Biochemist: The starting design is an antibody Fv against the bacterial sulfur carrier protein ThiS.

The target is: MDITVNGKAREIQDGICIQELLDQMQLDCMQVVVEHNNNIIPRQRLAETPLNNGDALEVIHFVGGG

The Fv is: VH: EVQLVESGGGLVQPGGSLRLSCAASGFTYSNYLDHWVRQAPGKGLEWVASIYNKHDSTYYADSVKGRFTISADTSKNTAYLQMNSLRAEDTAVYYCAREIVSYEKGSLYWGQGTLVTVSS VL: DIQMTQSPSSLSASVGDRVTITCRASQSIYNNLAWYQQKPGKAPKLLIYSASTLQSGVPSRFSGSRSGTDFTLTISSLQPEDFATYYCQQAEFGLWTFGQGTKVEIK

Backbone model:
């Protein structure tokens, strides 16, 4: 399936969740905030939030996270 | 180069209202949070409210919920704090801070503060 | 709500002393902790973020560390310009909490 991550197109495996994508990107979920289709997703919900074709993901760094 | 300037402080009676402004200059970023932090005379720092400009997502300290409203006008590069039903314990220097967020790192800038005095 | 308990509330030290300030979070905040310096009549100045990362332009005598929910700011050799009040801060996205502050006085 095709999604957008930080404004750039990315082809990913069907059936994965946000946490699995962060793991593939080698990102610590404690260092970032994730927006999924313009909604901030709490860290405890990253593993239960599936990715769908055409989704937009923003992976954002902030001062407290590093 | 990056500057935040607070304004709108002053003397107000209990039960009154004030609107604070935080005008930003030297910024080119599109995603940020604006924060208000206050400091009562001789006391510590207390976080008041935050807004994430991208979604107008707002966050409030329990001490101000229902009385204060944070907002932003991105076209004027300005954040606002509308303070209603003011009480003596709201007397403080009010600082604004801007937290720039991005795909790579965050940055934080502070204003110099504006004094709000709530007194009969 | 997360509580940040900072100690001591004040201390006196001589130039050249090693100064240690501690801050305890009421629950795990991971590395989402910042340290600030504030001088009278001035805005707070960020010293350390993410528990241990030194802000650009901050002297290397400042350092931060974490052990579980306990966080430490250390000044390895106190200088006259370090007379100030120091605050820890839980710095989660959109939800901030400050410690009570520690006033550092130079003898």
């Amino acid at each position: 399936m095709d999604i957008t991550v930080n404004g750039k197109a990315r082809e990913i495996q069907d059936g994965i969740c946000i946490q699995e994508l962060l793991d593939q990107m080698q990102l610590d979920c404690m260092q970032v905030v994730v927006e999924h289709n313009n909604n901030i997703i709490p860290r405890q919900r990253l593993a239960e939030t599936p990715l769908n074709n055409g989704d937009a993901l923003e992976v954002i760094h902030f001062v407290g996270g590093g | 180069e990056v500057q935040l300037v607070e304004s709108g402080g002053g003397l107000v009676q209990p039960g009154g209202s004030l609107r604070l402004s935080c005008a930003a200059s030297g910024f080119t970023y599109s995603n940020y949070l604006d924060h208000w932090v206050r400091q009562a005379p001789g006391k510590g720092l207390e976080w008041v409210a935050s807004i994430y400009n991208k979604h107008d997502s707002t966050y409030y300290a329990d001490s101000v919920k229902g009385r204060f409203t944070i907002s932003a006008d991105t076209s004027k590069n300005t954040a606002y704090l509308q303070m209603n039903s003011l009480r003596a314990e709201d007397t403080a220097v009010y600082y604004c801070a801007r937290e720039i967020v991005s795909y790579e790192k965050g940055s934080l800038y502070w204003g110099q503060g504006t004094l709000v005095t709530v007194s009969s | 709500d997360i509580q940040m308990t900072q100690s001591p509330s004040s201390l006196s030290a001589s130039v050249g002393d090693r100064v240690t300030i501690t801050c305890r979070a009421s629950q795990s905040i991971y590395n989402n902790l910042a340290w600030y310096q504030q001088k009278p009549g001035k805005a707070p100045k960020l010293l350390i973020y993410s528990a241990s990362t030194l802000q650009s332009g901050v002297p290397s005598r400042f350092s931060g560390s974490r052990s579980g929910t306990d966080f430490t700011l250390t000044i390895s050799s106190l200088q006259p310009e370090d007379f100030a009040t120091y605050y820890c801060q839980q710095a989660e996205f959109g939800l901030w909490t400050f410690g009570q502050g520690t006033k550092v006085e130079i003898k």

With each chain numbered sequentially, how does it sit?

Structural biologist: All the structures and outcomes here are computed estimates, not measurements. Heavy CDR-H2 gathers around target Glu35 with Tyr52, Lys54 and His55, while CDR-H3 runs along target Ile60 to Val63. The light chain meets target Met30, Val33, Arg43 and the tail from Phe62 to Gly66.

Biochemist: Where does the heavy S102E/Y103N candidate land relative to its parent, the starting design?

Structural biologist: Far below it in the predictions. In the parent, both residues hydrogen-bond through the backbone to target His61, and heavy Tyr103 also rests against target Asn6 and hydrogen-bonds to Glu58. The candidate has no reliable pose. Losing the ring or adding acid near Glu58 could each be responsible.

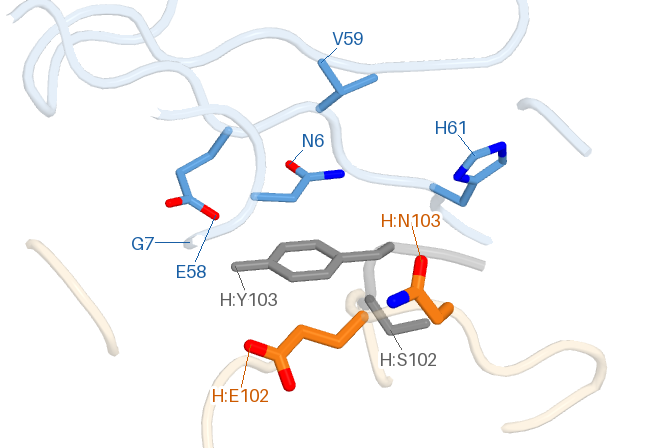
Heavy S102E/Y103N overlaid on the parent's pose near target Asn6, Glu58 and His61, with old side chains gray, new ones orange and target residues blue. These views use one predicted model apiece and draw its polar contacts as dashes; only those that persist from model to model count as bonds in the text.

Biochemist: Is heavy V101Q with light F93M likely to make the binder stickier?

Structural biologist: No, likely much less sticky. Heavy Val101 and light Phe93 both lean on target Phe62, and on Ile60 and Val33 respectively. No dependable pose emerges after the edits. Polar glutamine and flexible methionine may suit that greasy patch poorly, but their effects can't be separated.

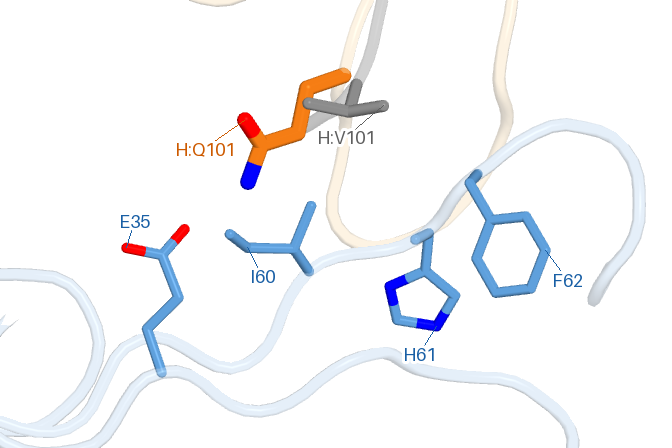
Heavy V101Q overlaid on the parent's pose beside target Ile60 and Phe62.

Biochemist: Is light Y30V an upgrade for binding?

Structural biologist: No, it's a predicted sideways move, so the parent stays. Valine lies against target Met30 as the tyrosine does, suggesting that a small nonpolar group is enough there.

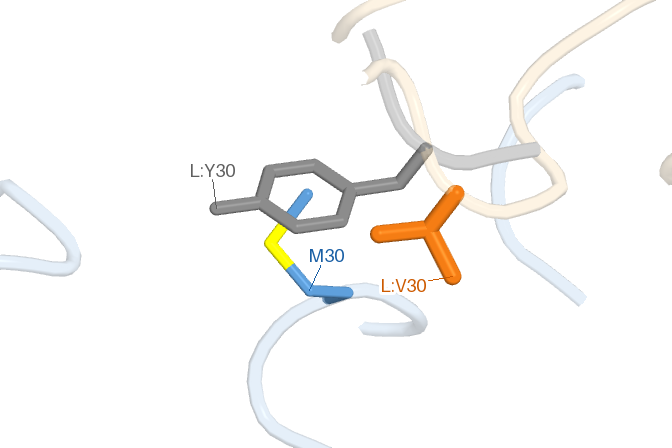
Light Y30V beside target Met30.

Biochemist: Describe how heavy S102D with light G94L binds compared with the parent.

Structural biologist: It is predicted to bind far more weakly, with no settled pose. Heavy Ser102 pairs backbones with target His61, while light Gly94 has no steady contact. An acid at heavy 102 again accompanies a large drop, but replacing the flexible glycine could also distort CDR-L3.

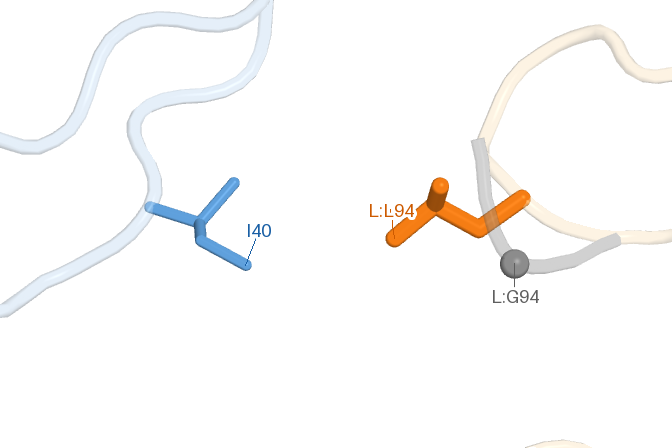
Light G94L overlaid on the parent's pose near target Ile40.

Biochemist: Where does heavy G106P/L108Y land?

Structural biologist: Far below the parent, as modelled. Heavy Gly106 only grazes target His61, Phe62 and Val63, and heavy Leu108 brushes Val63. The candidate can't be placed with confidence. Proline's rigidity or tyrosine's bulk might disturb the shape of CDR-H3.

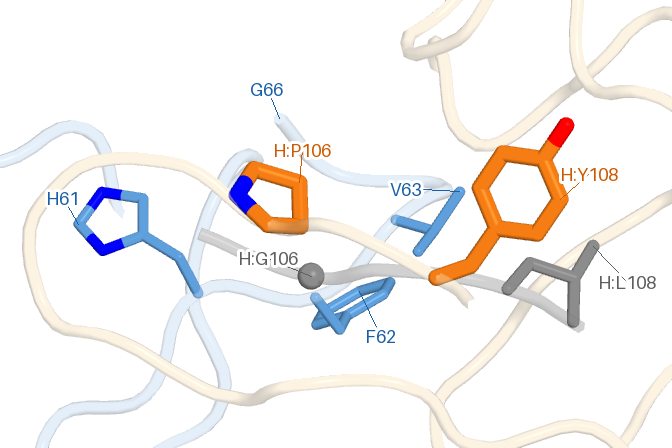
Heavy G106P/L108Y near target His61, Phe62, Val63 and Gly66.

Biochemist: Is heavy S57I likely to make it stickier?

Structural biologist: Yes, likely stickier. Serine has no consistent contact, whereas isoleucine nestles against target Ile40. Heavy His55 stops packing against target Glu35 but keeps its hydrogen bond. Covering more of Ile40 with a nonpolar side chain plausibly explains the gain. This becomes the parent.

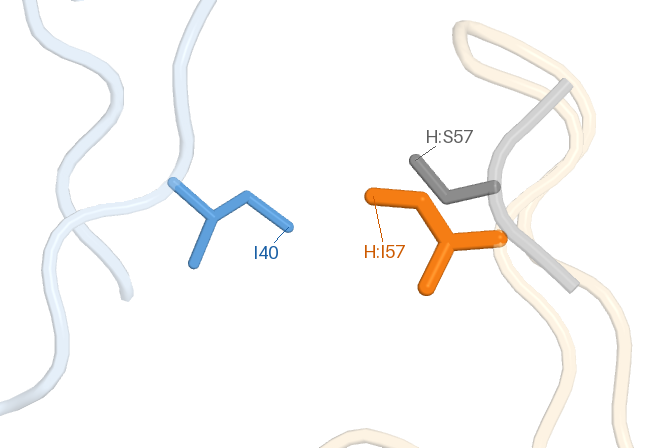
Heavy S57I beside target Ile40.

Biochemist: Is heavy G106Y an upgrade?

Structural biologist: No, it's a large predicted downgrade. The glycine skims target His61 to Val63, and tyrosine leaves no trustworthy pose. With the position changed alone, I infer that the loop needs glycine's small size or backbone freedom.

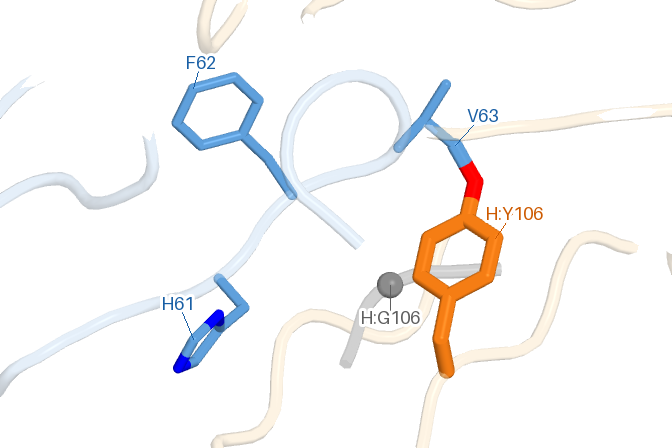
Heavy G106Y near target His61, Phe62 and Val63.

Biochemist: How does heavy S107L bind compared with the parent?

Structural biologist: Much more weakly, by prediction. The serine makes only glancing contact with target Val63, yet with leucine the pose becomes uncertain. So faint a contact doesn't explain the drop; a larger residue may reshape the loop.

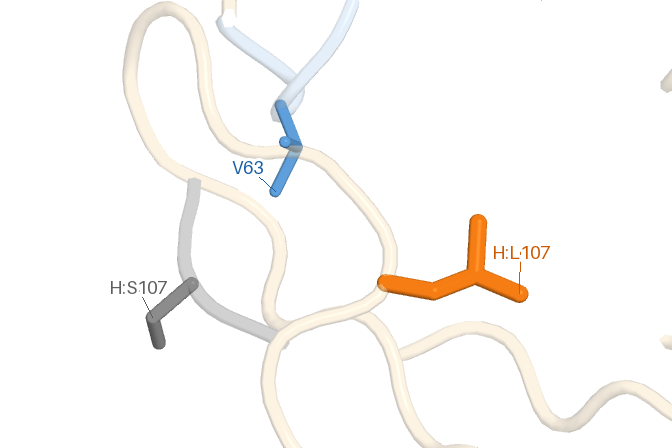
Heavy S107L overlaid on the parent's pose near target Val63.

Biochemist: Where does light F93Y land?

Structural biologist: It is computed to fall far below the parent. Phenylalanine sits against target Val33 and Phe62, and tyrosine gives no convincing pose. The only addition is a hydroxyl, which may lack room or a hydrogen-bond partner on that nonpolar surface.

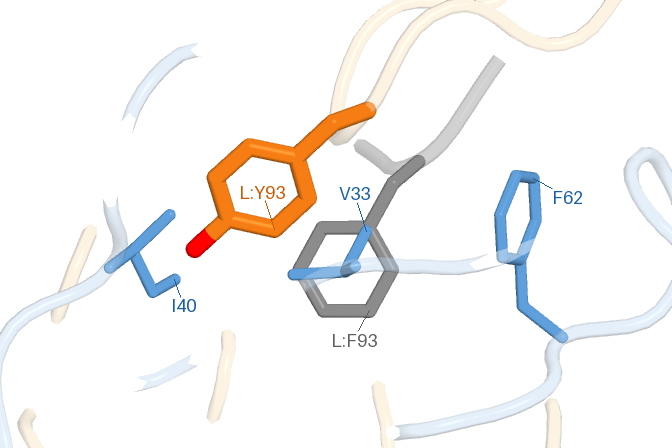
Light F93Y overlaid on the parent's pose near target Val33, Ile40 and Phe62.

Biochemist: Is heavy H55N/Y103T likely to make it stickier?

Structural biologist: No, likely far less sticky, and without a reliable pose. Heavy His55 hydrogen-bonds to target Glu35 and touches Asn38, while heavy Tyr103 reaches target Asn6 and Glu58. The shorter replacements may fall short of these partners, though neither can be singled out.

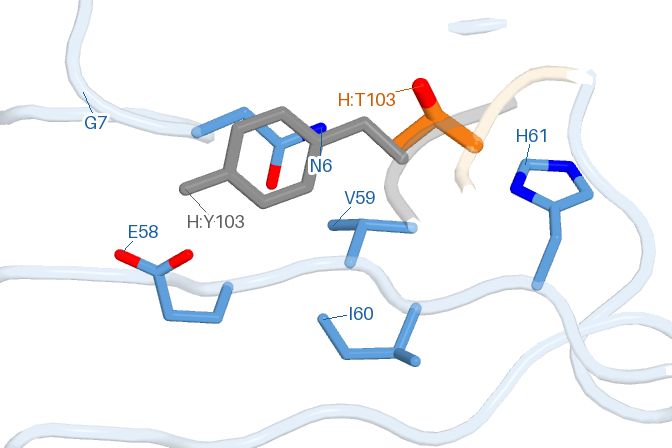
Heavy Y103T overlaid on the parent's pose near target Asn6, Glu58 and His61.

Biochemist: Is light N32L an upgrade?

Structural biologist: Yes, it's a predicted upgrade. Asparagine lies against target Gly64, while leucine meets target Phe62, probably a better match for an aliphatic side chain. Light Tyr49 also picks up target Gly66, although light Tyr30 loses the packing and hydrogen bond it has with target Asp28 in the parent. We carry this edit forward.

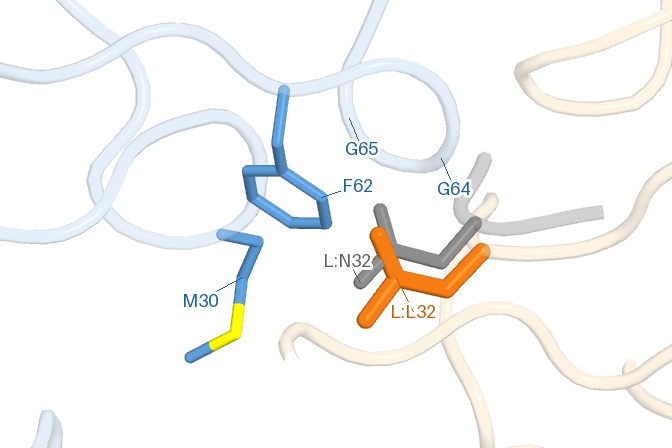
Light N32L near target Met30, Phe62 and Gly64.

Biochemist: Describe how light N31P/Y49V binds compared with that new parent.

Structural biologist: It is expected to bind more tightly. Light Asn31 hardly reaches target Gly64, but proline settles against target Met30 and Gln31. At framework position 49, valine keeps tyrosine's contact with target Val63 and gives up Gly66. Light Leu32 takes over from light Tyr30 in touching Met30. Proline may add nonpolar contact and stiffen CDR-L1, but the credit belongs to the pair, and both edits join the parent.

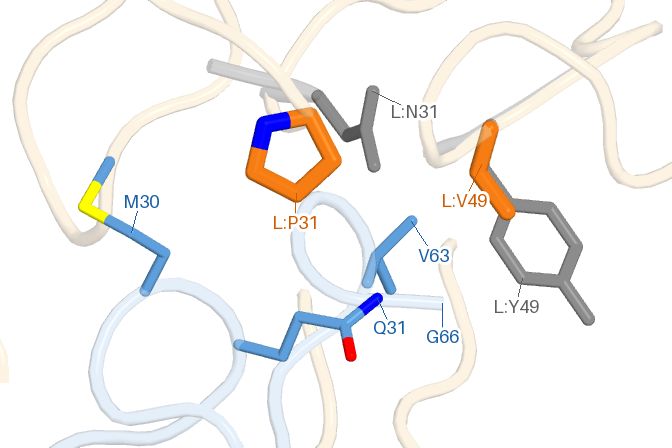
Light N31P/Y49V near target Met30, Gln31, Val63 and Gly66.

Biochemist: Where does light E92K land?

Structural biologist: Far below the parent in predicted binding. Glutamate forms a salt bridge with target Arg43, whereas lysine merely brushes target Phe62. Reversing the charge removes the bridge and probably adds repulsion from the arginine.

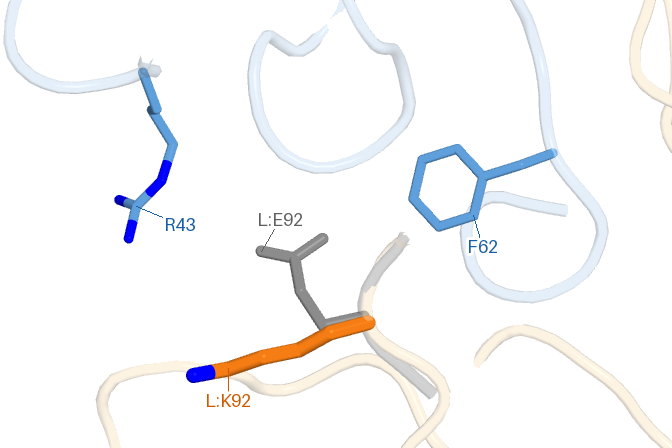
Light E92K near target Arg43 and Phe62.

Biochemist: Is heavy Y103R likely to make it stickier?

Structural biologist: No, likely about unchanged, and the parent stays. Arginine turns the hydrogen bond with target Glu58 into a salt bridge, adds a hydrogen bond to the backbone of target Asn6, and keeps the Asn6 packing and the backbone link to His61. It loses the contact tyrosine has by now with target Ile60. The trade seems to balance, so the ring appears dispensable if another long hydrogen-bond donor replaces it.

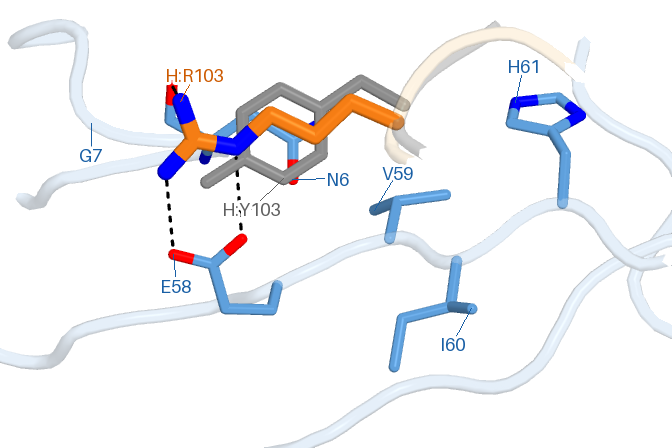
Heavy Y103R near target Asn6, Glu58, Ile60 and His61.

Biochemist: Is heavy Y52L with light V49A an upgrade?

Structural biologist: No, it's a steep predicted downgrade, with no dependable pose. Heavy Tyr52 hydrogen-bonds to target Glu35 and covers Ile40, and light Val49 touches target Val63. Leucine can't make that side-chain hydrogen bond and alanine offers less surface, so either might matter.

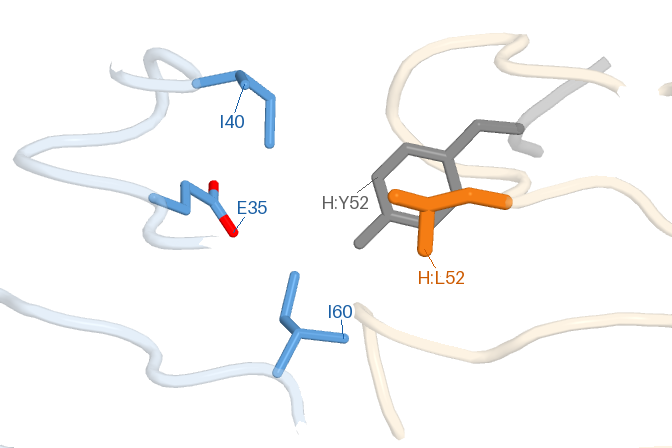
Heavy Y52L overlaid on the parent's pose near target Glu35, Ile40 and Ile60.

Biochemist: How does heavy G106E bind compared with the parent?

Structural biologist: Far more weakly, the predictions say. Glutamate presses against target Phe62, Val63 and Gly66, where glycine only skims His61 to Val63, so extra contact doesn't account for the result. Burying a charge could be costly, but given the drops with tyrosine and with the pair containing proline, the simpler inference is that this position needs glycine.

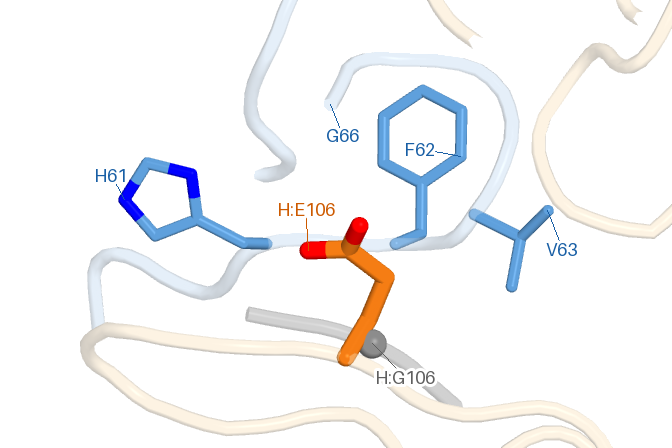
Heavy G106E near target Phe62, Val63 and Gly66.

Biochemist: Where does heavy V101I land?

Structural biologist: On par with the parent, as computed, so valine stays. Isoleucine rests on the same target Ile60 and Phe62, while heavy Tyr103 loses its contact with Ile60. The extra carbon seems to be tolerated without adding anything overall.

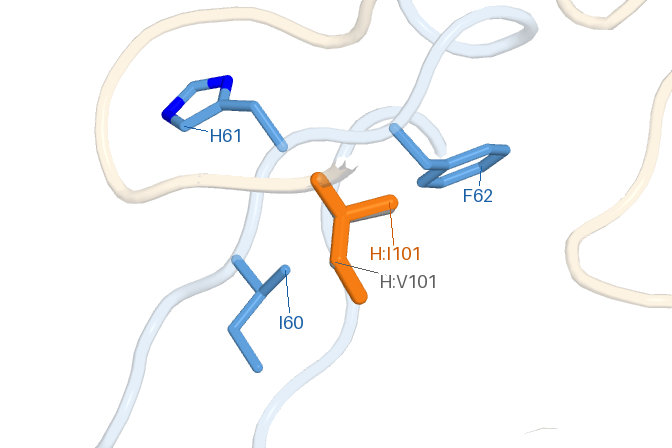
Heavy V101I beside target Ile60 and Phe62.

Biochemist: Which design is best overall?

Structural biologist: The one carrying heavy S57I and light N31P/N32L/Y49V. It has a confidently modelled interface and is predicted to bind far better than the starting design.

Its sequences are: VH: EVQLVESGGGLVQPGGSLRLSCAASGFTYSNYLDHWVRQAPGKGLEWVASIYNKHDITYYADSVKGRFTISADTSKNTAYLQMNSLRAEDTAVYYCAREIVSYEKGSLYWGQGTLVTVSS VL: DIQMTQSPSSLSASVGDRVTITCRASQSIYPLLAWYQQKPGKAPKLLIVSASTLQSGVPSRFSGSRSGTDFTLTISSLQPEDFATYYCQQAEFGLWTFGQGTKVEIK

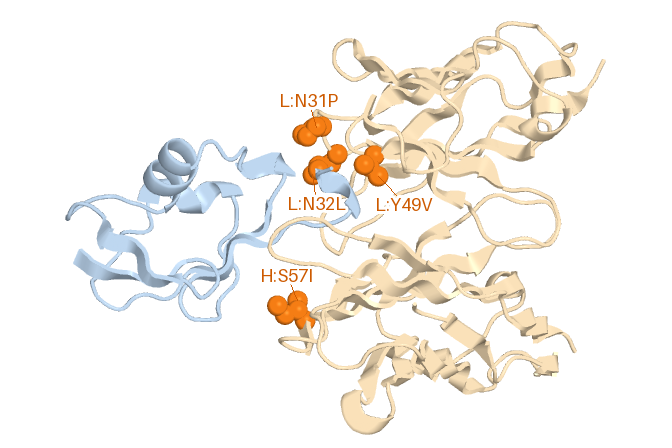
The whole final complex, with the target pale blue, the binder pale orange and side chains that differ from the start as orange spheres.

Biochemist: What does this target want from a binder?

Structural biologist: The predictions favor nonpolar side chains against its hydrophobic surface. That means phenylalanine at light 93 for target Val33 and Phe62, leucine at light 32 for Phe62 and Met30, valine or isoleucine at heavy 101 for Ile60 and Phe62, and isoleucine at heavy 57 for Ile40. Light Pro31 and Val49, favored as a pair, cover target Met30, Gln31 and Val63.

They also favor complementary partners for its charges: glutamate at light 92 for target Arg43, and tyrosine or arginine at heavy 103 for target Glu58. Heavy Tyr52, Lys54 and His55 hold target Glu35, heavy Ser102 pairs with the His61 backbone, and heavy Glu99 bonds to the Val63 backbone, though none of these is changed on its own.

The predictions argue against a positive charge at light 92, a hydroxyl on the light 93 ring, replacing heavy Gly106 or putting bulk at heavy 107. Acids at heavy 102 and short residues at heavy 103 are suspect too, but that evidence comes only from paired edits.